# Side-chain changes in an antibody Fv modelled against ribosomal protein uL22

The target was the bacterial large ribosomal subunit protein uL22: MQAKAVLRHTPTSPRKMRIVAGLIRGKQVDQAKAILMNSTKAASRNVMQTLKSAVANYSQKNPDTRAGDNDLFIKEIFVDEGPTIKRMLPAPMGRAYRIRKRSNHLTIIVDTVNPVS

The starting Fv, with heavy (HC) and light (LC) chains each numbered sequentially, was: VH: DVQLQESGPSLVKPSQTLSLTCSVTGDSITRDTWSWIRKFPGNRLEYMGYVKSNGKTYYNPSLKSRISITRDTSKNQYYLDLNSVTTEDTATYYCANTLRDYWGQGTLVTVSA VL: DIVLTQSPATLSVTPGNSVSLSCRASQSVGIVLHWYQQKSHESPRLLIKAASSLQSGIPSRFSGSGSGTDFTLSINSVETEDFGMYFCQQTYSDPVTFGGGTKLEIK

Here is the predicted structure of the unmutated complex.
Amino acid sequence: MQAKAVLRHTPTSPRKMRIVAGLIRGKQVDQAKAILMNSTKAASRNVMQTLKSAVANYSQKNPDTRAGDNDLFIKEIFVDEGPTIKRMLPAPMGRAYRIRKRSNHLTIIVDTVNPVS
Amino acid sequence: DVQLQESGPSLVKPSQTLSLTCSVTGDSITRDTWSWIRKFPGNRLEYMGYVKSNGKTYYNPSLKSRISITRDTSKNQYYLDLNSVTTEDTATYYCANTLRDYWGQGTLVTVSA
Amino acid sequence: DIVLTQSPATLSVTPGNSVSLSCRASQSVGIVLHWYQQKSHESPRLLIKAASSLQSGIPSRFSGSGSGTDFTLSINSVETEDFGMYFCQQTYSDPVTFGGGTKLEIK
């Protein structure tokens, strides 16, 4: 029985998150963790934590399987747009300027690679 | 040193129930998933079903309600019952834990009038 | 049901030569495709799980590759002990299904 984790309202643009998600799509979990550990991209930490949550959820749903990281793969991974927050920051010459902080929702679904369904 | 051994009749008449026992030594059937698989003449394999560590079962829809898998944890045995057999059920039957790659030696069951 | 089509049905090879066995799925199974060997009068034995993961105790001359719908089992320098039947199996989607098998025989 597959398992899911969702990370909502991550303060990273959807585009930046999708780049990291693409690195691990379809990979076994141990391989995916190695890729994320060697990545210098900031979003990799959020993806790693979400992946660990999905793995933990799998173990909870499937207590009769002795699934380790080499027993699981990333069946689905996708990123949805989250809210955009607009902020005004002061400038030295009295002008305010606008910044936009984009966010995303990351979903990871894992399942077993082992012969037993 | 885990061993699985199928036992039961080698000849069953059409319309009867085929009943097999898998005796497991060296591991507990209360762990993992334990399966029945059969190989037809002509080398076609069919995954029949399994029993989980919690006693819940899965059955291949192709066998519909004809199949039953049960277990006796005190004997460390699990069982296959296949109702209303026909000559098309002639096959070698294996019990297995495919996660661990444990297989019985297989038992040929012939369904013949 | 996901149908697994293995080709060729029979593969004749002289020991020492290398071979490749094909398994094609009717729809994507990701990497959740396994390879078994079955010799005469023996039970199946798992060679490769998850398309490419070589199992403990299996000689390194065996390897697997592929994802989605096309999968290959490769045997480098076939030995006489390798002759027998080879099956692919998917456990991506219920019901679990097997391919029709490839018989590897001496030329």

All structures were computer models, and every effect on binding was predicted from them rather than measured.

## HC T98S and LC I31G

In the first step, HC T98 had only grazed target P115 and V116, whereas LC I31, in CDR-L1, had rested against target Q28, F73 and V113. The modelled interface deteriorated, and the starting Fv remained the working design. The variant could not be placed reliably, plausibly because glycine removed a hydrophobic anchor, although the changes were not tested separately.

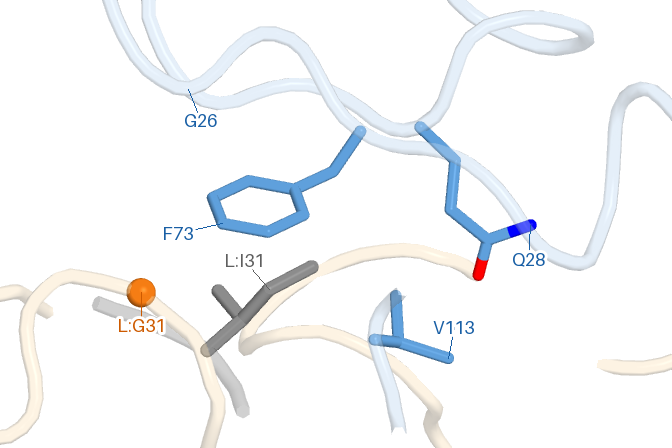
LC I31G with target G26, Q28, F73 and V113; in close-ups, the old side chain is gray, the new one orange and target residues blue. In every panel, a dashed line is a polar contact in that particular model; the discussion ignores those that don't recur across predictions.

## HC K52H and LC H34W

HC K52 had lacked a steady partner, while LC H34 had hydrogen-bonded to the backbone of target V113 and touched N114 and P115. The calculation disfavored the pair. Again no dependable pose emerged; tryptophan may have been too bulky for a site so near the target backbone.

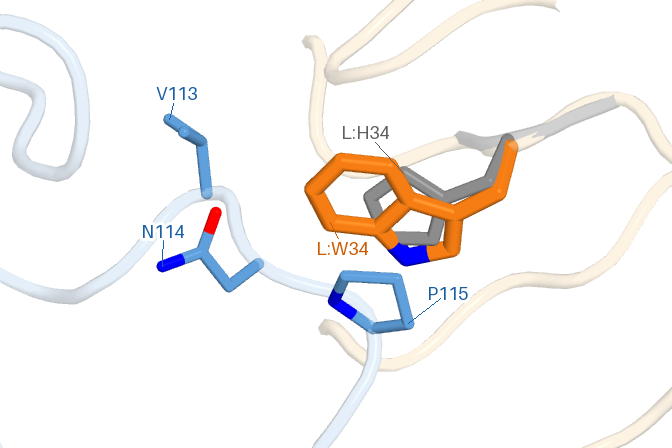
LC H34W, overlaid on the earlier design's pose, with target V113, N114 and P115.

## HC S53E

HC S53, in CDR-H2, had lain against target D64. Predicted affinity rose, and the variant became the working design. Glutamate kept that contact and added a hydrogen bond to the backbone of target T65. Its longer reach may have outweighed the nearby like charge, though contacts also shifted elsewhere, with HC Y50 gaining a bond to the backbone of target V116.

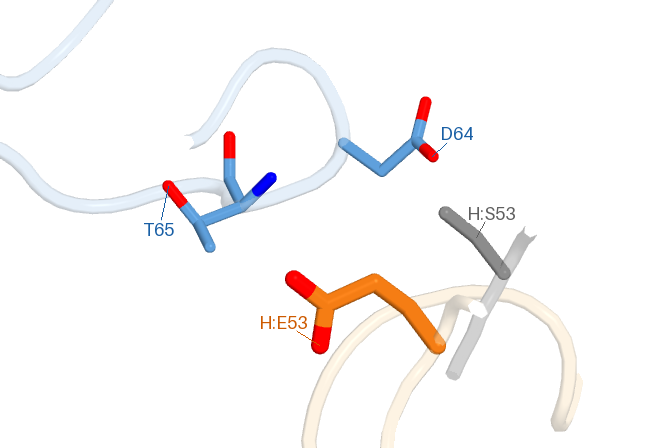
HC S53E with target D64 and T65.

## HC I29V and LC G30F

Neither HC I29 nor LC G30, both in CDR1 loops, had touched the target consistently. The modelled interface improved, and both changes were carried forward. HC V29 still had no partner, but LC F30 settled against target F73 and K75. Covering an aromatic ring and a lysine's aliphatic stem was the likelier source of the gain, although HC N54 and LC S53 also acquired hydrogen bonds, to target D64 and Q28 respectively.

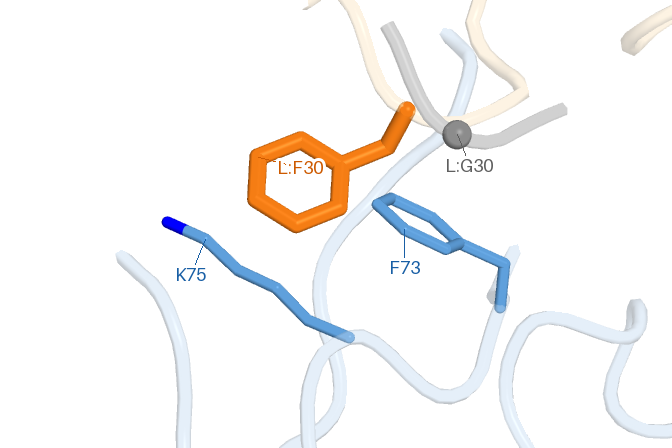
LC G30F with target F73 and K75.

## LC V32K and LC S53D

LC V32 had sat against target F73 and V113, and LC S53, in CDR-L2, had hydrogen-bonded to target Q28. Together the changes were predicted to destabilize the complex and were discarded. The lysine added backbone bonds to target T112 and N114 but brought charge into a hydrophobic patch. The aspartate kept its bond to Q28 but approached the like-charged target D30. Either could have been costly.

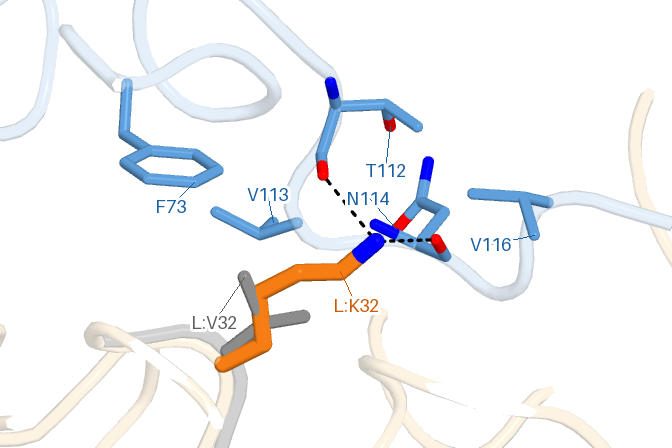
LC V32K with target F73, T112, V113, N114 and V116.

## HC Y58N and LC I31L

HC Y58 had brushed target S117, and LC I31 had leaned on target F73. Predicted affinity fell sharply. The asparagine remained peripheral, while the leucine touched target G26 and K27 as well as F73. HC Y50 lost its backbone bond to target V116, but the contacts did not explain so large a loss.

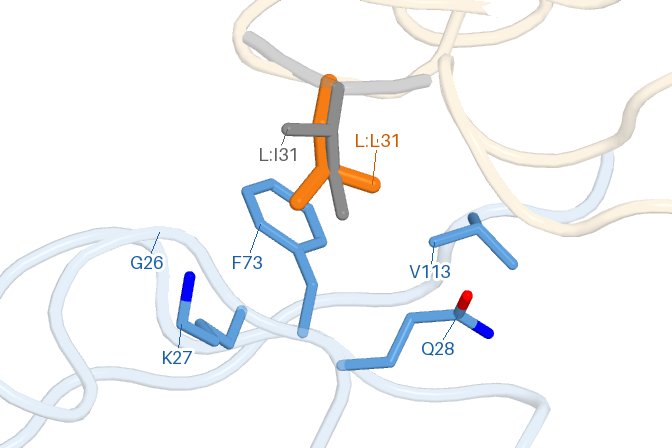
LC I31L with target G26, K27, Q28, F73 and V113.

## LC Y92N and LC V96A

In CDR-L3, LC Y92 had lain along target K75 and hydrogen-bonded to it, and LC V96 had touched target P115. The modelled interface deteriorated. Neither smaller replacement held a steady contact, suggesting that one or both positions needed bulk to reach the target.

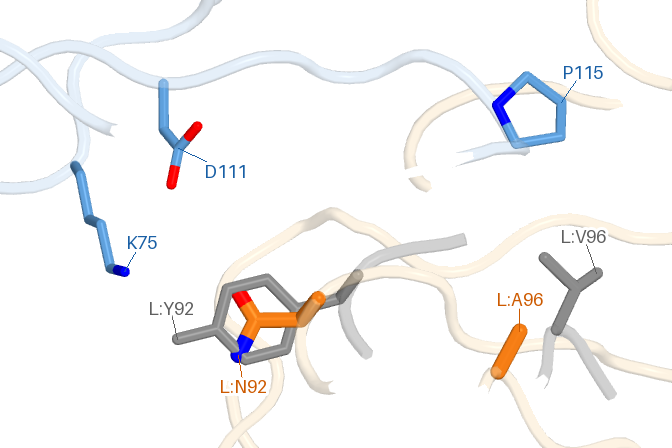
LC Y92N and LC V96A with target K75, D111 and P115.

## LC T91S and LC Y92F

LC T91 had bonded to the backbone of target V113 and touched P115, while LC Y92 had engaged target K75. Predicted affinity was essentially unchanged, and the working design was kept. Serine still touched P115 and bonded instead to the backbone of target N114 and P115. Phenylalanine stayed against K75 without a hydrogen bond, suggesting that the ring mattered more than its hydroxyl.

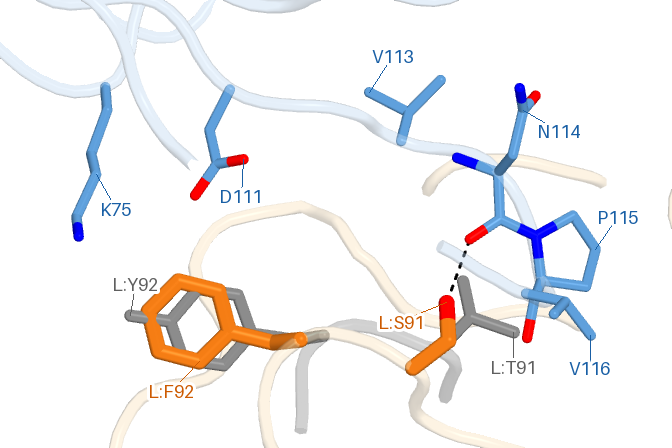
LC T91S and LC Y92F with target K75, D111, V113, N114, P115 and V116.

## HC K52Y

By this step, HC K52 had come to rest against target S117. The calculation disfavored the change. Tyrosine touched target V116 and S117 and bonded to the backbone of both, while HC N54 lost its packing against target D64. The richer local contacts offered no clear explanation for the decline.

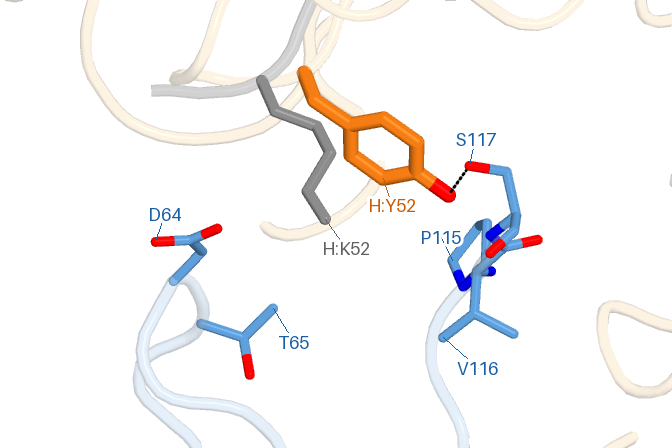
HC K52Y with target D64, T65, P115, V116 and S117.

## LC S53D and LC D94H

LC S53 had hydrogen-bonded to target Q28, and LC D94, in CDR-L3, to target S117. Predicted affinity fell. Histidine shifted to target V116, touching it and bonding to its backbone. The aspartate retained Q28 but again lay near target D30, making repulsion a plausible factor in both variants that carried it.

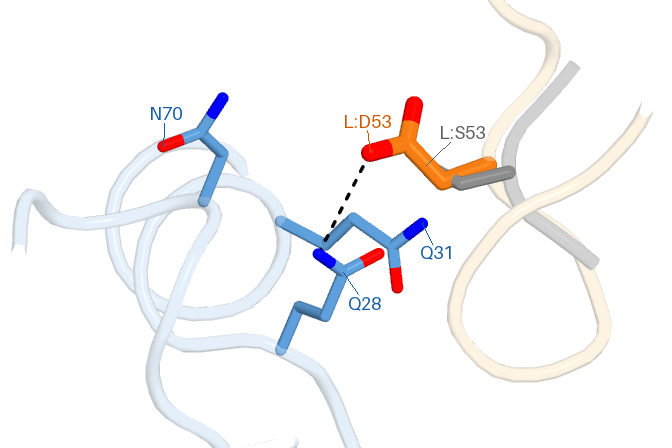
LC S53D with target Q28, Q31 and N70.

## LC K49S and LC S53N

The framework residue LC K49 had formed a salt bridge with target D71, and LC S53 a hydrogen bond with target Q28. The pair was predicted to destabilize the complex. Asparagine bonded to both Q28 and Q31 of the target, but the serine at LC 49 found no partner. Losing the lysine's reach and charge probably outweighed the added bond.

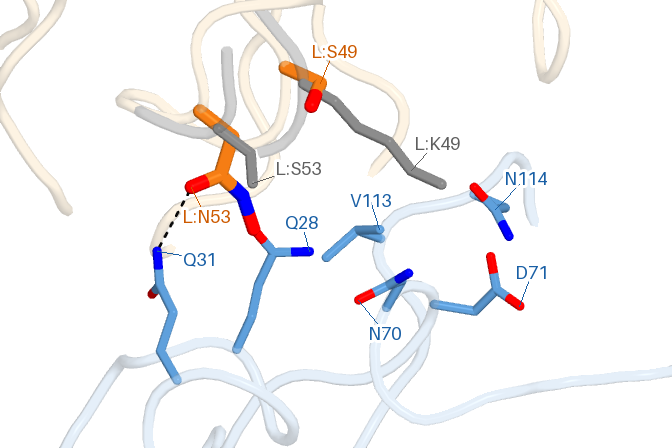
LC S53N and LC K49S with target Q28, Q31, N70, D71, V113 and N114.

## HC L99E and LC A50Q

HC L99, in CDR-H3, had lain against target N114, and LC A50, in CDR-L2, against target Q28 and V113. The modelled interface deteriorated severely, leaving no trustworthy pose. Burying a carboxylate, or forcing glutamine into a space suited to alanine, could each have been responsible.

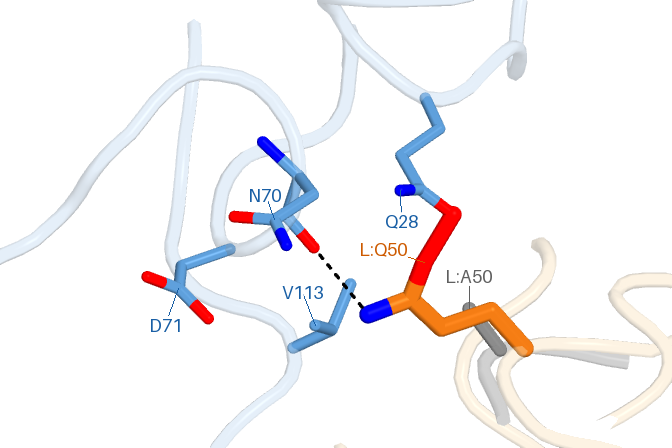
LC A50Q with target Q28, N70, D71 and V113.

## LC F30L and LC T91A

LC F30 had covered target F73 and K75, while LC T91 had bonded to the backbone of target V113 and touched P115. The calculation disfavored this step. Both replacements kept their nonpolar contacts, but alanine could not form the hydrogen bond, and LC Y92 lost hold of target K75. The missing hydroxyl or the missing ring may have accounted for the result.

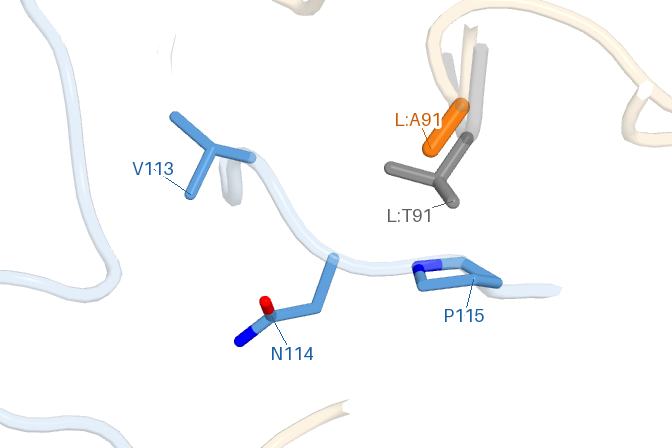
LC T91A with target V113, N114 and P115.

## HC N54V and LC D94Y

HC N54 had touched and hydrogen-bonded to target D64, and LC D94 had bonded to target S117. Predicted affinity held about level, so neither change was adopted. Valine lost D64, whereas tyrosine lay against target V116 and bonded to its backbone. The effects may have cancelled, or both may have been small.

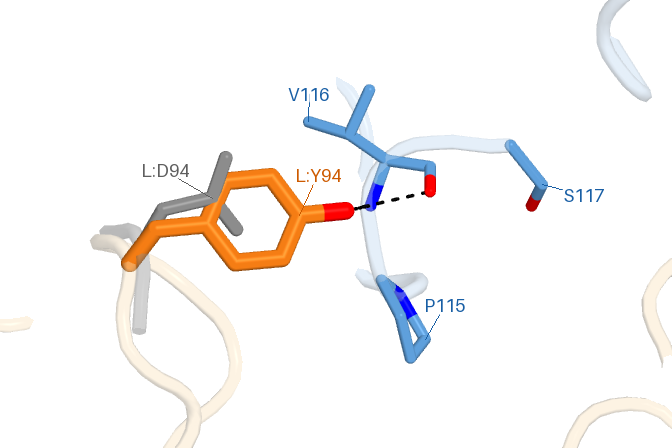
LC D94Y with target P115, V116 and S117.

## HC E53S and LC F30L

HC E53 had by now only skimmed target D64, while LC F30 had spanned target F73 and K75. Predicted affinity fell. The restored serine touched D64, but neighboring HC N54 lost it, and the leucine reached only F73. Undoing an earlier gain and reducing aromatic coverage probably outweighed new salt bridges elsewhere.

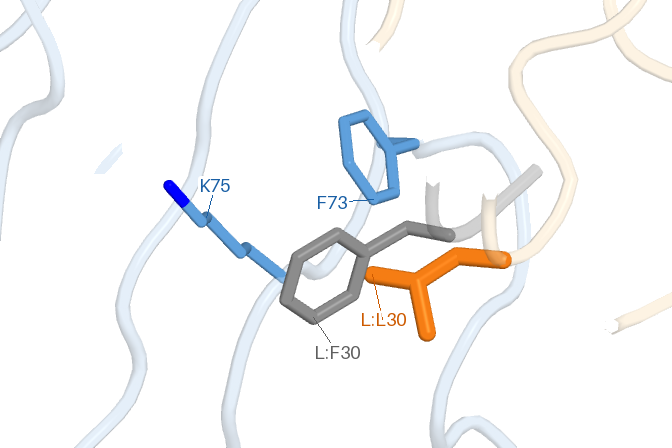
LC F30L with target F73 and K75.

## LC V32I

LC V32 had nestled against target F73 and V113. This change alone was predicted to destabilize the complex strongly. Isoleucine kept the same partners, but LC H34 lost its bond to the backbone of target V113, as it had in the variant carrying LC V32K. The site apparently had little room for anything larger than valine.

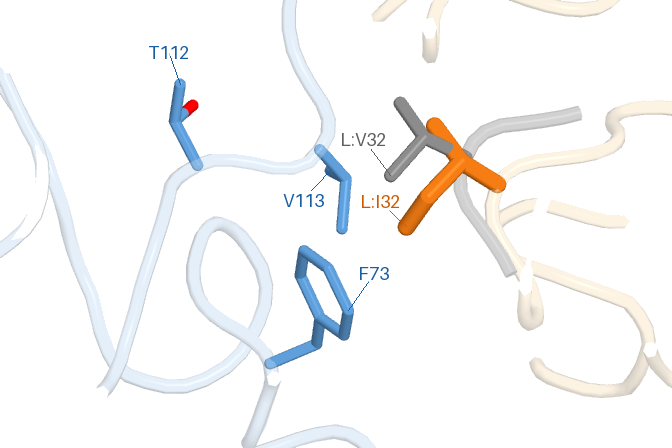
LC V32I with target F73, T112 and V113.

## HC Y50M and HC T98S

HC Y50, in CDR-H2, had bonded to the backbone of target V116, and HC T98 had lacked a steady contact. The modelled interface improved, and this variant became the working design. Methionine lay across target P115 and V116, while the serine remained unengaged. A flexible nonpolar chain plausibly suited these hydrophobic residues better, although its contribution was not isolated. The presence of HC T98S here also pointed to LC I31G as the liability in the first step.

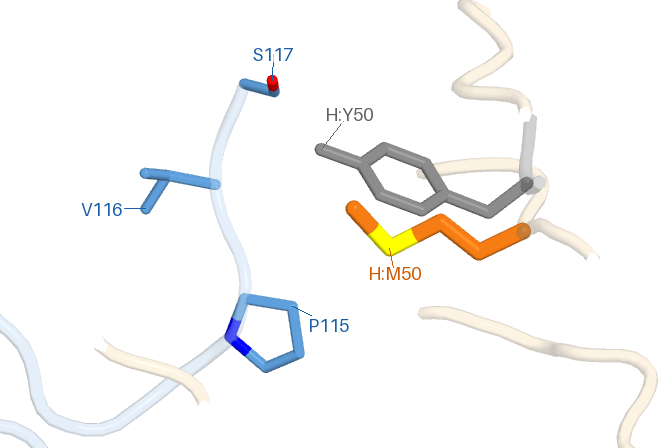
HC Y50M with target P115, V116 and S117.

## HC M50Y and LC T91A

HC M50 had covered target P115 and V116, and LC T91 had touched target P115 and bonded to the backbone of V113. The calculation disfavored the pair. Tyrosine kept P115 and bonded to the backbone of target S117 but left V116, while alanine again lacked the hydrogen bond. Either loss could have contributed.

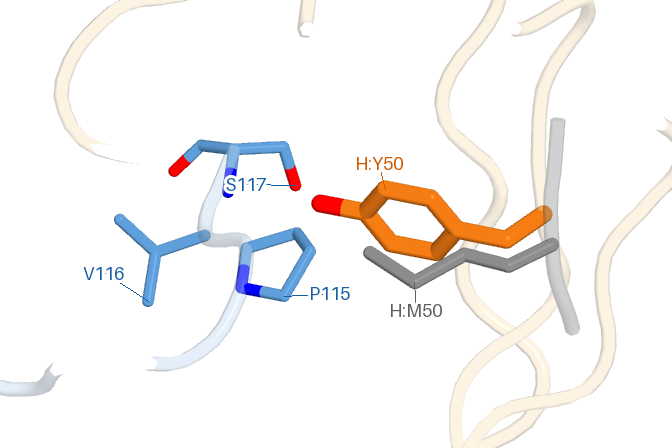
HC M50Y with target P115, V116 and S117.

## What the predictions favored against uL22

The best design carried HC I29V, Y50M, S53E and T98S with LC G30F. It had a confidently modelled interface and far higher predicted affinity than the starting Fv.

Its sequence was: VH: DVQLQESGPSLVKPSQTLSLTCSVTGDSVTRDTWSWIRKFPGNRLEYMGMVKENGKTYYNPSLKSRISITRDTSKNQYYLDLNSVTTEDTATYYCANSLRDYWGQGTLVTVSA VL: DIVLTQSPATLSVTPGNSVSLSCRASQSVFIVLHWYQQKSHESPRLLIKAASSLQSGIPSRFSGSGSGTDFTLSINSVETEDFGMYFCQQTYSDPVTFGGGTKLEIK

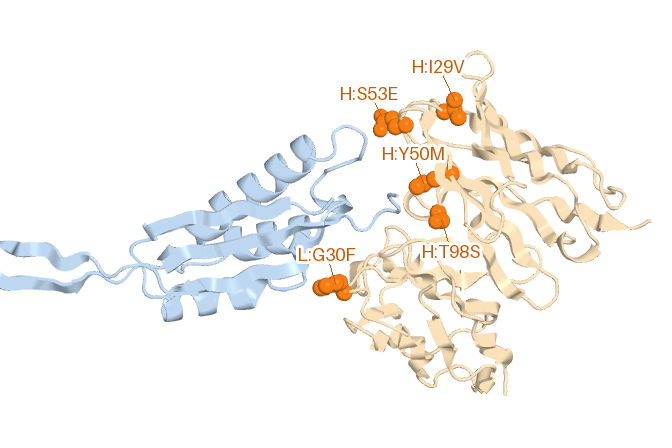
The final complex, with the target pale blue, the binder pale orange and side chains differing from the start as orange spheres.

The modelled interface centered on target F73, K75 and the V113–S117 loop. Around F73 and K75, the predictions favored aromatic rings at LC 30 and LC 92, isoleucine at LC 31 and, most clearly, valine at LC 32. Along the loop, they favored a small hydroxyl side chain at LC 91 for backbone bonding, and nonpolar residues at HC 50, HC 99 and LC 96. At the polar margins, they favored glutamate over serine at HC 53 and retaining lysine at LC 49, near target N70 and D71; HC D32 supplied a salt bridge to target R66.

The predictions argued against enlarging LC V32 or placing tyrosine at HC 52. Less certainly, because the changes came in pairs, they disfavored bulk at LC 34 and LC 50, charge at HC 99, and an acid at LC 53 near target D30. Extra hydrogen bonds alone were a poor guide to predicted affinity, which appeared to depend more on close nonpolar fit without crowding.